A tryptophan near the start of the chain, lying open on a strand, is the most distinctive feature of this site: a broad aromatic surface that a binder can cover. The target is a DUF3866 family protein from Promicromonosporaceae. Around the tryptophan lie a histidine-bearing loop, strands carrying leucine and valine, and a polar loop near the far end with a glutamine and an aspartate. The binder is an antibody Fv, a VH and a VL domain. Everything here, structures and outcomes alike, is computed; no assay has tested any of it.

Target sequence: MITWRTATVVSHAKAWTGAQELNVKLHTPLPGRPDDPHATVRALAYTQLVGTPHPGDHVLLNVSALARGLGTGGYALVVGLGQDSVAGP

Starting binder, VH then VL: VH: QVQLKQSGPGLVQPGGSLSITCTVSGFSLRNSNIHWVRQSPGKGLEWLGVILRGGGKVYNTPFTSRLSINKDNSKSQVFFKMNSLQSNDTAIYYCARPGRGSAFAFAYWGQGTLVTVSA VL: DIQMTQSPVILSVSPGERVSFSCRASQSVGDLLHWYQQRTNGSPRLLIKYASTLESGIPSRFSGSGSGTDFTLSINSVESEDIADYYCQQTVAIPFTFGAGTKLELK

Predicted structure:
Amino acid sequence: MITWRTATVVSHAKAWTGAQELNVKLHTPLPGRPDDPHATVRALAYTQLVGTPHPGDHVLLNVSALARGLGTGGYALVVGLGQDSVAGP
Amino acid sequence: QVQLKQSGPGLVQPGGSLSITCTVSGFSLRNSNIHWVRQSPGKGLEWLGVILRGGGKVYNTPFTSRLSINKDNSKSQVFFKMNSLQSNDTAIYYCARPGRGSAFAFAYWGQGTLVTVSA
Amino acid sequence: DIQMTQSPVILSVSPGERVSFSCRASQSVGDLLHWYQQRTNGSPRLLIKYASTLESGIPSRFSGSGSGTDFTLSINSVESEDIADYYCQQTVAIPFTFGAGTKLELK
Repeated sequence: MITWRTATVVSHAKAWTGAQELNVKLHTPLPGRPDDPHATVRALAYTQLVGTPHPGDHVLLNVSALARGLGTGGYALVVGLGQDSVAGP
Repeated sequence: QVQLKQSGPGLVQPGGSLSITCTVSGFSLRNSNIHWVRQSPGKGLEWLGVILRGGGKVYNTPFTSRLSINKDNSKSQVFFKMNSLQSNDTAIYYCARPGRGSAFAFAYWGQGTLVTVSA
Repeated sequence: DIQMTQSPVILSVSPGERVSFSCRASQSVGDLLHWYQQRTNGSPRLLIKYASTLESGIPSRFSGSGSGTDFTLSINSVESEDIADYYCQQTVAIPFTFGAGTKLELK
């Protein structure tokens, strides 16, 4: 089962060609972590797929790997933005 | 100007399928997420799912087995298909887009497509 | 799923009166609560996003307040064009959910 969360982008972190690492603030706790309702977690955006999130943007995350506690480098995966904050109507 | 225009109303027999095309203009479908919401007398407004700009899909759990959302970026069209309709699927179906800078507050809506499932 | 409960079901007012709509969430939604207006035969129209932020083009007589679980939409002087159904929506968690609505009608 895929675990979804919404979050707000706090800041950019490292970037690579086609990828942007982010710090994001979850709107709802990860499963099993109700005592940390506004956790900041690392997220990864593949920018050709989802665009480049900016600080303050509201994003949809796949947090399945993060929720299971797999690996020390687990990321939430950005799967969608609302509408890009810097382009057109 | 942003517009979402939906294909016209449908009459579906029980067990049949529903297909709605949402044609968008005034913005890039390639760079947008398009959501689907229906409105029925029994359940009011229900979020059905989203097709994300990169082509990923997220469906509301009760609909995962019978809902399919696809798109063609070059035609600026989103295709909504739902199978195995029953009478309680009678509703107005909407496509919707979030506003700029907001994640999931829907600033733009199609005109709606009335779908009636007749006995 | 997060349930959104709106009250009352119907509000009857005279033009110029102040009116308030209530929306309660079954668990905290922070400020990720949005309000929509729907006129007869119309599509929903976004009024307020993030509990209190007025959407562009919406008259200033509309306002929103609240956070967490209890939210209020207010119209400080009702006009005849405000006759509609009003819905709240949370977007903190999938599935995004709506209240059942409050109908505003004239006396």

Residues are numbered sequentially along each chain as shown. In the starting model, VH Val58 covers the target's Trp4, while VH Phe104 reaches Thr6, His58, Val59 and Leu60. VH Arg97 and Arg100 serve the polar loop from Gln83 to Pro89. VL Leu32 sits against His27 and His58, and VL Phe96 against Thr6. This binder is the first baseline. Each round tries a pair of mutations on the current baseline.

In the first round, it is VH Ser102 to Val, in CDR-H3, with VL Tyr50 to Ala, in CDR-L2, that is being evaluated. Ser102 lightly touches the target's Gly82 and Gln83; Tyr50 grazes His58. The resulting binder is predicted to be a looser binder of the target than the baseline, which stays. Neither new side chain is placed dependably, so the contacts cannot explain the result. One possibility is that alanine, being small, gives up tyrosine's aromatic surface near the histidine.

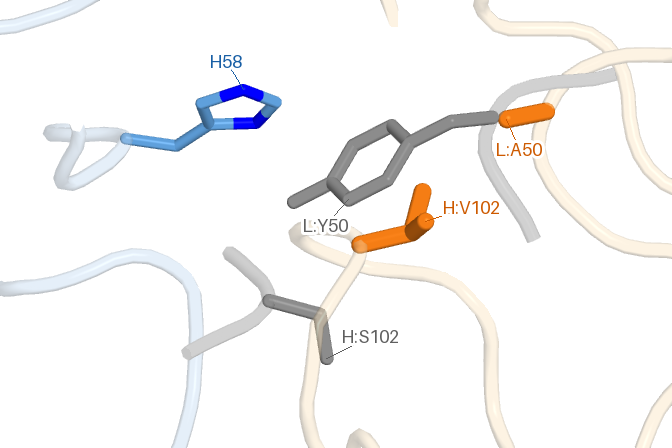
With the old side chains in gray, the new ones in orange and the target in blue, VH Ser102 to Val and VL Tyr50 to Ala are shown with the target's His58. Throughout, dashed lines are the polar contacts of just the one model drawn; some don't hold up in repeat predictions, and the text doesn't count them.

The next round pairs VH Gly99 to Asn, in CDR-H3, with VL Ile94 to Trp, in CDR-L3. Gly99 only brushes the target's Gln83, whereas Ile94 packs against Leu60. Carrying both mutations, the binder is predicted to bind far worse than the baseline, which is kept. The model gives no reliable position for either new residue. Both replacements are much bulkier, so crowding is a plausible cause, though not one the model shows.

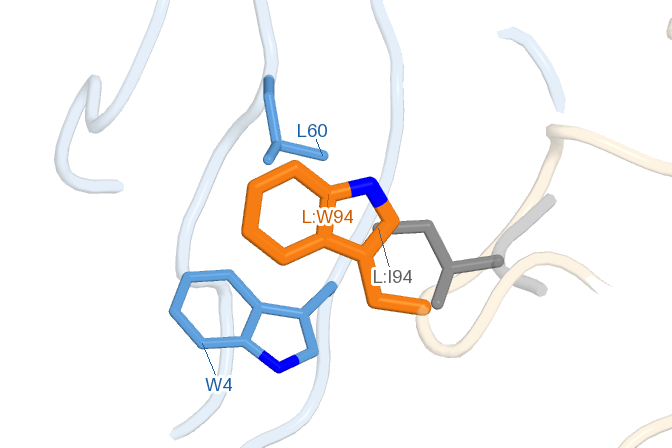
VL Ile94 to Trp, beside the target's Trp4 and Leu60.

Now consider VH Pro98 to Tyr, in CDR-H3, and VL Leu32 to Phe, in CDR-L1. Pro98 rests on the target's Gly82; Leu32 lies against His27 and His58. If both mutations were made, binding would probably be compromised, so the baseline is unchanged. The new contacts are too uncertain to read. Tyrosine's size may be awkward beside the glycine, but the pair cannot be separated.

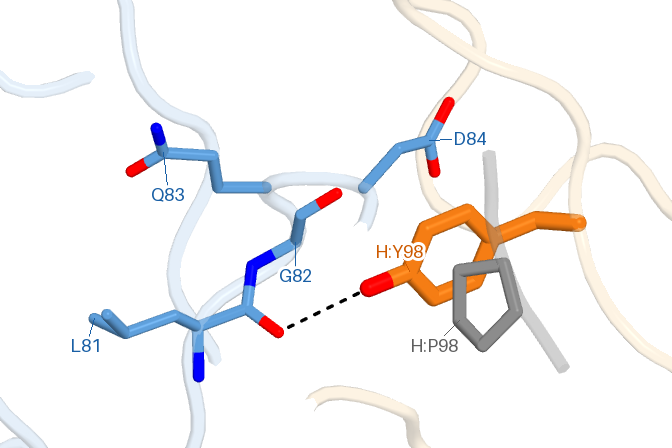
VH Pro98 to Tyr, near the target's Leu81, Gly82, Gln83 and Asp84.

VL Leu32 to Phe returns, this time with VH Val58 to Thr in CDR-H2. Val58 covers the target's Trp4, and Leu32 still lies against the two histidines. It is binding to the target that is assessed for this double variant, which is predicted to bind much less strongly than the baseline; the baseline remains. Again no trustworthy contacts emerge for the new residues. Threonine is more polar than valine, which may suit the tryptophan's surface less well.

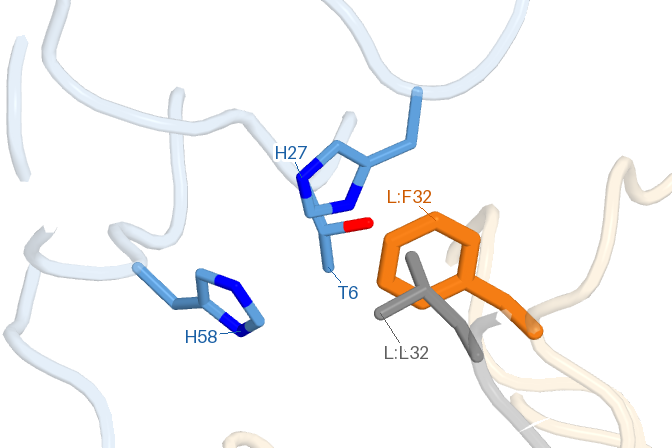
VL Leu32 to Phe, with the target's Thr6, His27 and His58.

The same VL position is now given a hydroxyl: VL Leu32 to Tyr, alongside VH Ala103 to Gly in CDR-H3. Ala103 packs on the target's His58 and hydrogen-bonds to it through its backbone. Together the mutations yield a binder that, compared to the baseline, is predicted to grip the target far more firmly, and it becomes the new baseline. Tyr32 keeps the packing on His27 and His58 and adds hydrogen bonds to both, while Gly103 barely meets His58. Elsewhere, VH Arg53 loses its contacts with Val50. Tyrosine's mix of aromatic ring and polar hydroxyl plausibly suits the histidines, but Gly103 may contribute too.

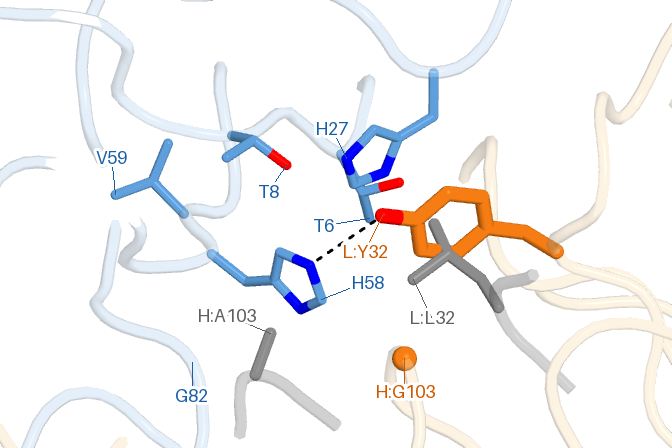
VL Leu32 to Tyr and VH Ala103 to Gly, with the target's Thr6, Thr8, His27, His58, Val59 and Gly82.

In CDR-H1, it is VH Gly26 to Val with VH Asn31 to Tyr that is being evaluated. Gly26 barely reaches the target's Pro89, and Asn31 packs on Val86. The resulting binder is predicted to be about as tight a binder of the target as the baseline, which is retained. Val26 has no steady contact. Tyr31 trades the Val86 packing for a backbone hydrogen bond to Gln83, while neighboring VH Ser32 loses its own bond to Gln83. These exchanges may roughly cancel.

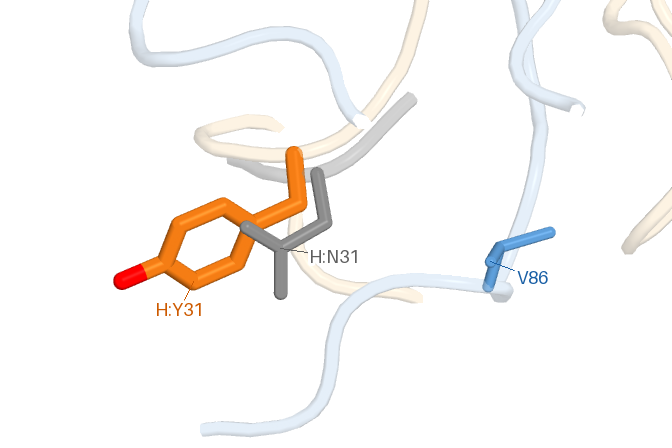
VH Asn31 to Tyr, with the target's Val86.

Two tyrosines come next: VH Asn33 to Tyr, in CDR-H1, and VL Thr91 to Tyr, in CDR-L3. Asn33 hydrogen-bonds through its side chain to the backbone of the target's Leu81 and through its own backbone to Gln83. Thr91 makes a backbone hydrogen bond to Thr6. Carrying this pair, the binder is predicted to bind worse than the baseline, which stays. Tyr91 keeps the Thr6 bond and gains packing and a hydrogen bond at His58. Tyr33, however, packs on Gly80 and Leu81 without either of asparagine's bonds, a polar loss that may outweigh the gains.

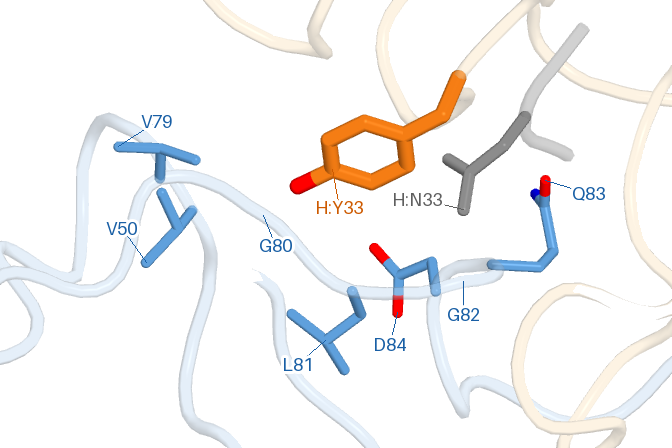
VH Asn33 to Tyr, near the target's Val50, Val79, Gly80, Leu81, Gly82, Gln83 and Asp84.

VH Gly103 to Arg, in CDR-H3, is joined by VL Phe96 to Leu, in CDR-L3. Gly103 barely touches the target's His58; Phe96 packs on Thr6. If both mutations were made, binding would probably be badly compromised, and the baseline is not replaced. Neither new side chain has a settled pose. Arginine brings both bulk and charge to a spot held by glycine, which may be hard to accommodate.

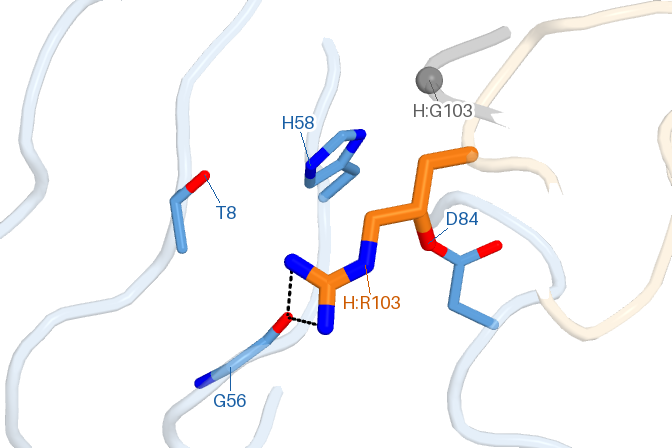
VH Gly103 to Arg, with the target's Thr8, Gly56, His58 and Asp84.

The following variant has VH Leu52 to Phe, in CDR-H2, and VL Val92 to Ser, in CDR-L3. Leu52 packs on the target's Leu60, Val79 and Gly80. Val92 packs on His27 and Thr28 and holds Thr6 by backbone hydrogen bonds. It is binding to the target that is assessed, and the variant is predicted to bind less strongly than the baseline, which is kept. Phe52 gains Leu81 but loses Val79. Ser92 retains the Thr6 bonds and exchanges packing on Thr28 for a hydrogen bond. Serine's smaller nonpolar surface may be a cost, though the pair leaves this open.

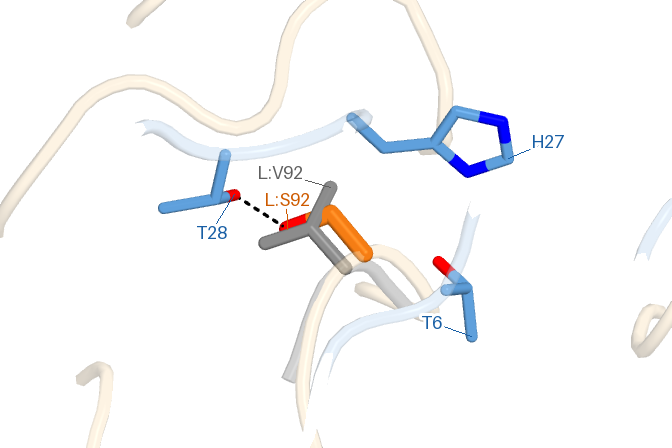
VL Val92 to Ser, with the target's Thr6, His27 and Thr28.

VH Leu52 to Phe is tried again, now with VH Pro98 to Ala in CDR-H3. Leu52 has the same three packing partners, and Pro98 barely touches the target's Gln83. The two yield a binder that, compared to the baseline, is predicted to grip the target more firmly, so both are carried forward. Phe52 spans Leu60, Val79, Gly80 and Leu81, and Ala98 packs on Gln83. The larger aromatic side chain plausibly covers this nonpolar strand better, but Ala98 shares any credit.

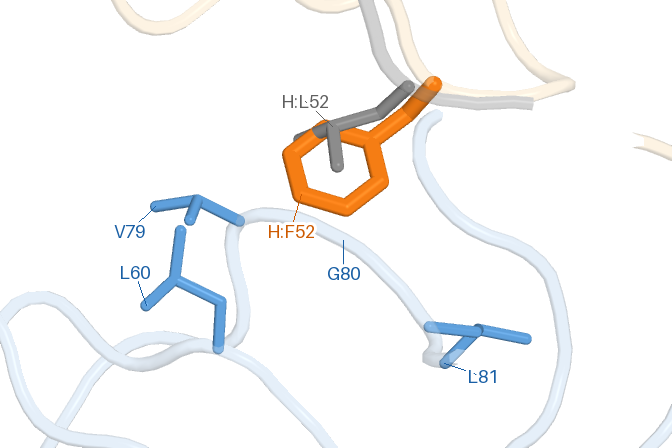
VH Leu52 to Phe, with the target's Leu60, Val79, Gly80 and Leu81.

It is VH Phe52 to Ser with VL Tyr50 to Met that is now being evaluated. Phe52 packs on the target's Leu60, Val79, Gly80 and Leu81; Tyr50 packs on His58. The resulting binder is predicted to be a much looser binder of the target than the baseline, which remains. The new residues cannot be placed with confidence. Serine is small and polar, so losing cover over the leucines is a reasonable suspicion.

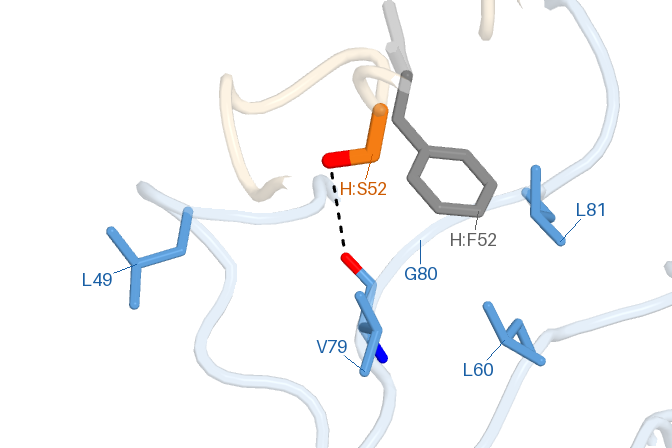
VH Phe52 to Ser, with the target's Leu49, Leu60, Val79, Gly80 and Leu81.

Two small residues are enlarged: VH Gly56 to Ile, in CDR-H2, and VL Ala93 to Gln, in CDR-L3. Gly56 has no steady contact, and Ala93 barely touches the target's Trp4 and Arg5. Carrying both, the binder is predicted to bind better than the baseline and takes its place. Ile56 packs on Leu49 and Val79; Gln93 packs on Trp4 and hydrogen-bonds to Arg5. A nonpolar side chain facing nonpolar neighbors and a polar one beside arginine both make chemical sense, but their shares are unknown.

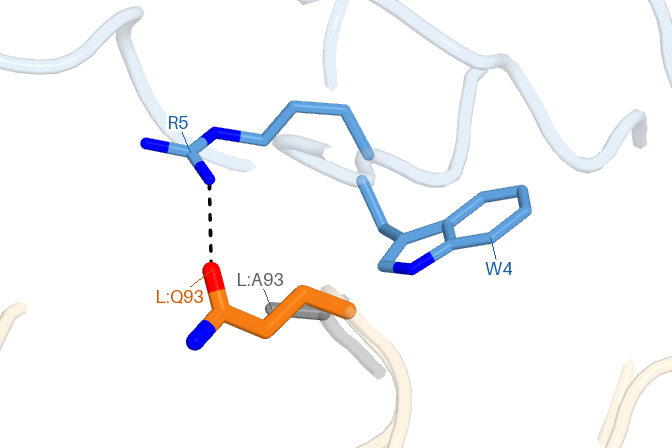
VL Ala93 to Gln, with the target's Trp4 and Arg5.

VH Arg100 to Met, in CDR-H3, is combined with VL Tyr32 to Phe, in CDR-L1. Arg100 packs on the target's Ser85, Gly88 and Pro89 and hydrogen-bonds to the backbone of Gly88. Tyr32 packs on His27 and hydrogen-bonds to it. If both mutations were made, binding would probably be severely compromised; the baseline holds. Met100 shifts to Gln83, and Phe32 still packs on His27 but loses the bond. Both changes remove polar groups, a likely but unseparated cost.

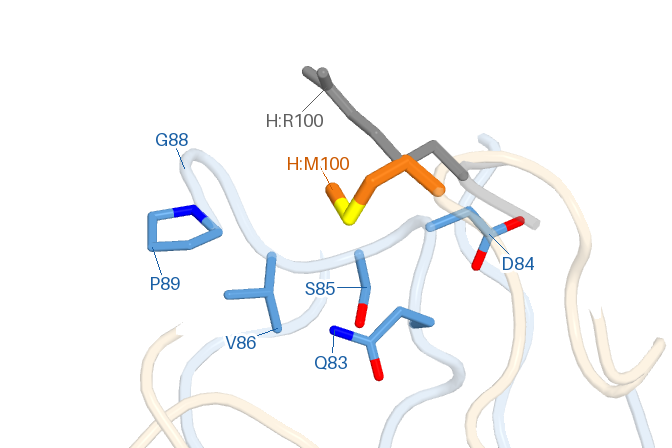
VH Arg100 to Met, with the target's Gln83, Asp84, Ser85, Val86, Gly88 and Pro89.

Next are VH Phe27 to Trp, in CDR-H1, and VL Phe96 to Ser, in CDR-L3. Phe27 barely touches the target's Pro89, while Phe96 packs on Thr6. It is binding to the target that is assessed, and the double variant is predicted to bind far less strongly than the baseline, which stays. Trp27 gains packing on Val86, Gly88 and Pro89, yet Ser96 has no steady contact. Losing the phenylalanine's nonpolar surface may matter more than the added tryptophan contacts.

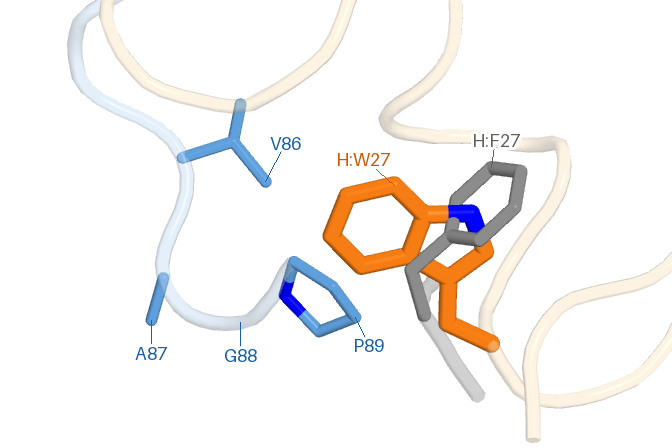
VH Phe27 to Trp, with the target's Val86, Ala87, Gly88 and Pro89.

VH Phe52 to Thr, in CDR-H2, is paired with VL Val92 to Thr, in CDR-L3. Phe52 packs on the target's Leu60, Gly80 and Leu81; Val92 holds Thr6 through its backbone and packs on His27 and Thr28. Together they yield a binder that, compared to the baseline, is predicted to grip the target far less firmly, so the baseline is unchanged. Thr92 keeps all of valine's listed contacts. Thr52 hydrogen-bonds to the backbone of Val79 but no longer packs on Leu60 or Leu81, perhaps because it is too small.

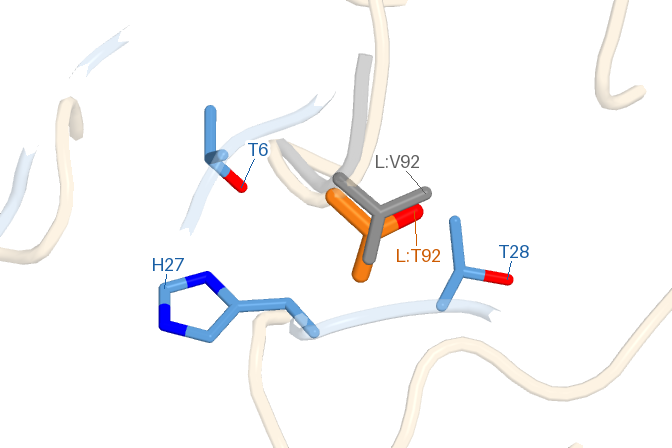
VL Val92 to Thr, with the target's Thr6, His27 and Thr28.

It is VH Gly103 to Arg with VH Phe104 to Met, both in CDR-H3, that is being evaluated. Gly103 makes a backbone hydrogen bond to the target's His58; Phe104 packs on Thr6, Val59, Leu60 and Gly82. The resulting binder is predicted to be a far looser binder of the target than the baseline, which is kept. Arg103 packs on His58 without that bond, and Met104 barely touches Gly82. Several VL backbone bonds to Thr6 and Thr28 also vanish. Losing the aromatic ring's broad packing is a plausible contributor.

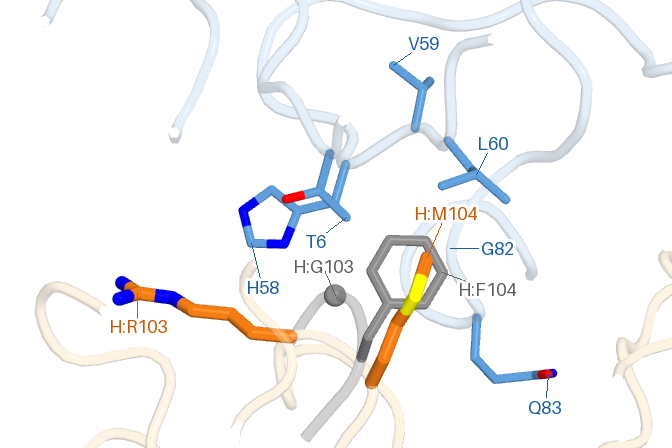
VH Gly103 to Arg and VH Phe104 to Met, with the target's Thr6, His58, Val59, Leu60, Gly82 and Gln83.

The best design is therefore the baseline set by Ile56 and Gln93. It differs from the start by VH Leu52 to Phe, Gly56 to Ile, Pro98 to Ala and Ala103 to Gly, and by VL Leu32 to Tyr and Ala93 to Gln. It is predicted to bind far better than the starting binder.

Final binder, VH then VL: VH: QVQLKQSGPGLVQPGGSLSITCTVSGFSLRNSNIHWVRQSPGKGLEWLGVIFRGGIKVYNTPFTSRLSINKDNSKSQVFFKMNSLQSNDTAIYYCARAGRGSGFAFAYWGQGTLVTVSA VL: DIQMTQSPVILSVSPGERVSFSCRASQSVGDYLHWYQQRTNGSPRLLIKYASTLESGIPSRFSGSGSGTDFTLSINSVESEDIADYYCQQTVQIPFTFGAGTKLELK

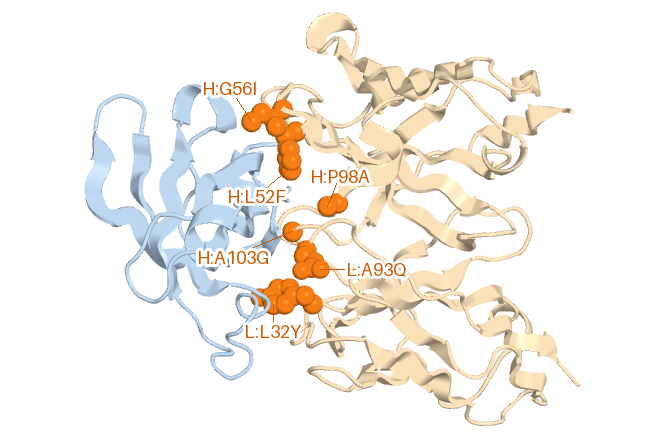
The whole final complex, with the target in pale blue, the binder in pale orange and the side chains that differ from the start as orange spheres.

What does this target want from a binder? Because every round changes two residues, these lessons are what the predictions favor, not isolated effects. Over Leu60, Gly80 and Leu81, they favor a large aromatic at VH 52; serine and threonine there both accompany large losses. Phenylalanine at VH 104 and VL 96 supplies further nonpolar cover, and the smaller or non-aromatic replacements tried do poorly. Isoleucine at VH 56 suits Leu49 and Val79.

Near His27 and His58, VL 32 favors tyrosine, which can both pack and hydrogen-bond; every variant with phenylalanine there fares worse, always with a partner mutation. VL Gln93 suits Trp4 and Arg5. On the polar side, keep VH Asn33 for the Leu81 backbone and VH Arg100 for the stretch from Ser85 to Pro89. Keep VH 103 small: arginine does badly there twice. Above all, avoid trading broad nonpolar cover for small polar side chains, or polar anchors for greasy ones, and be wary of bulk where the binder approaches closely.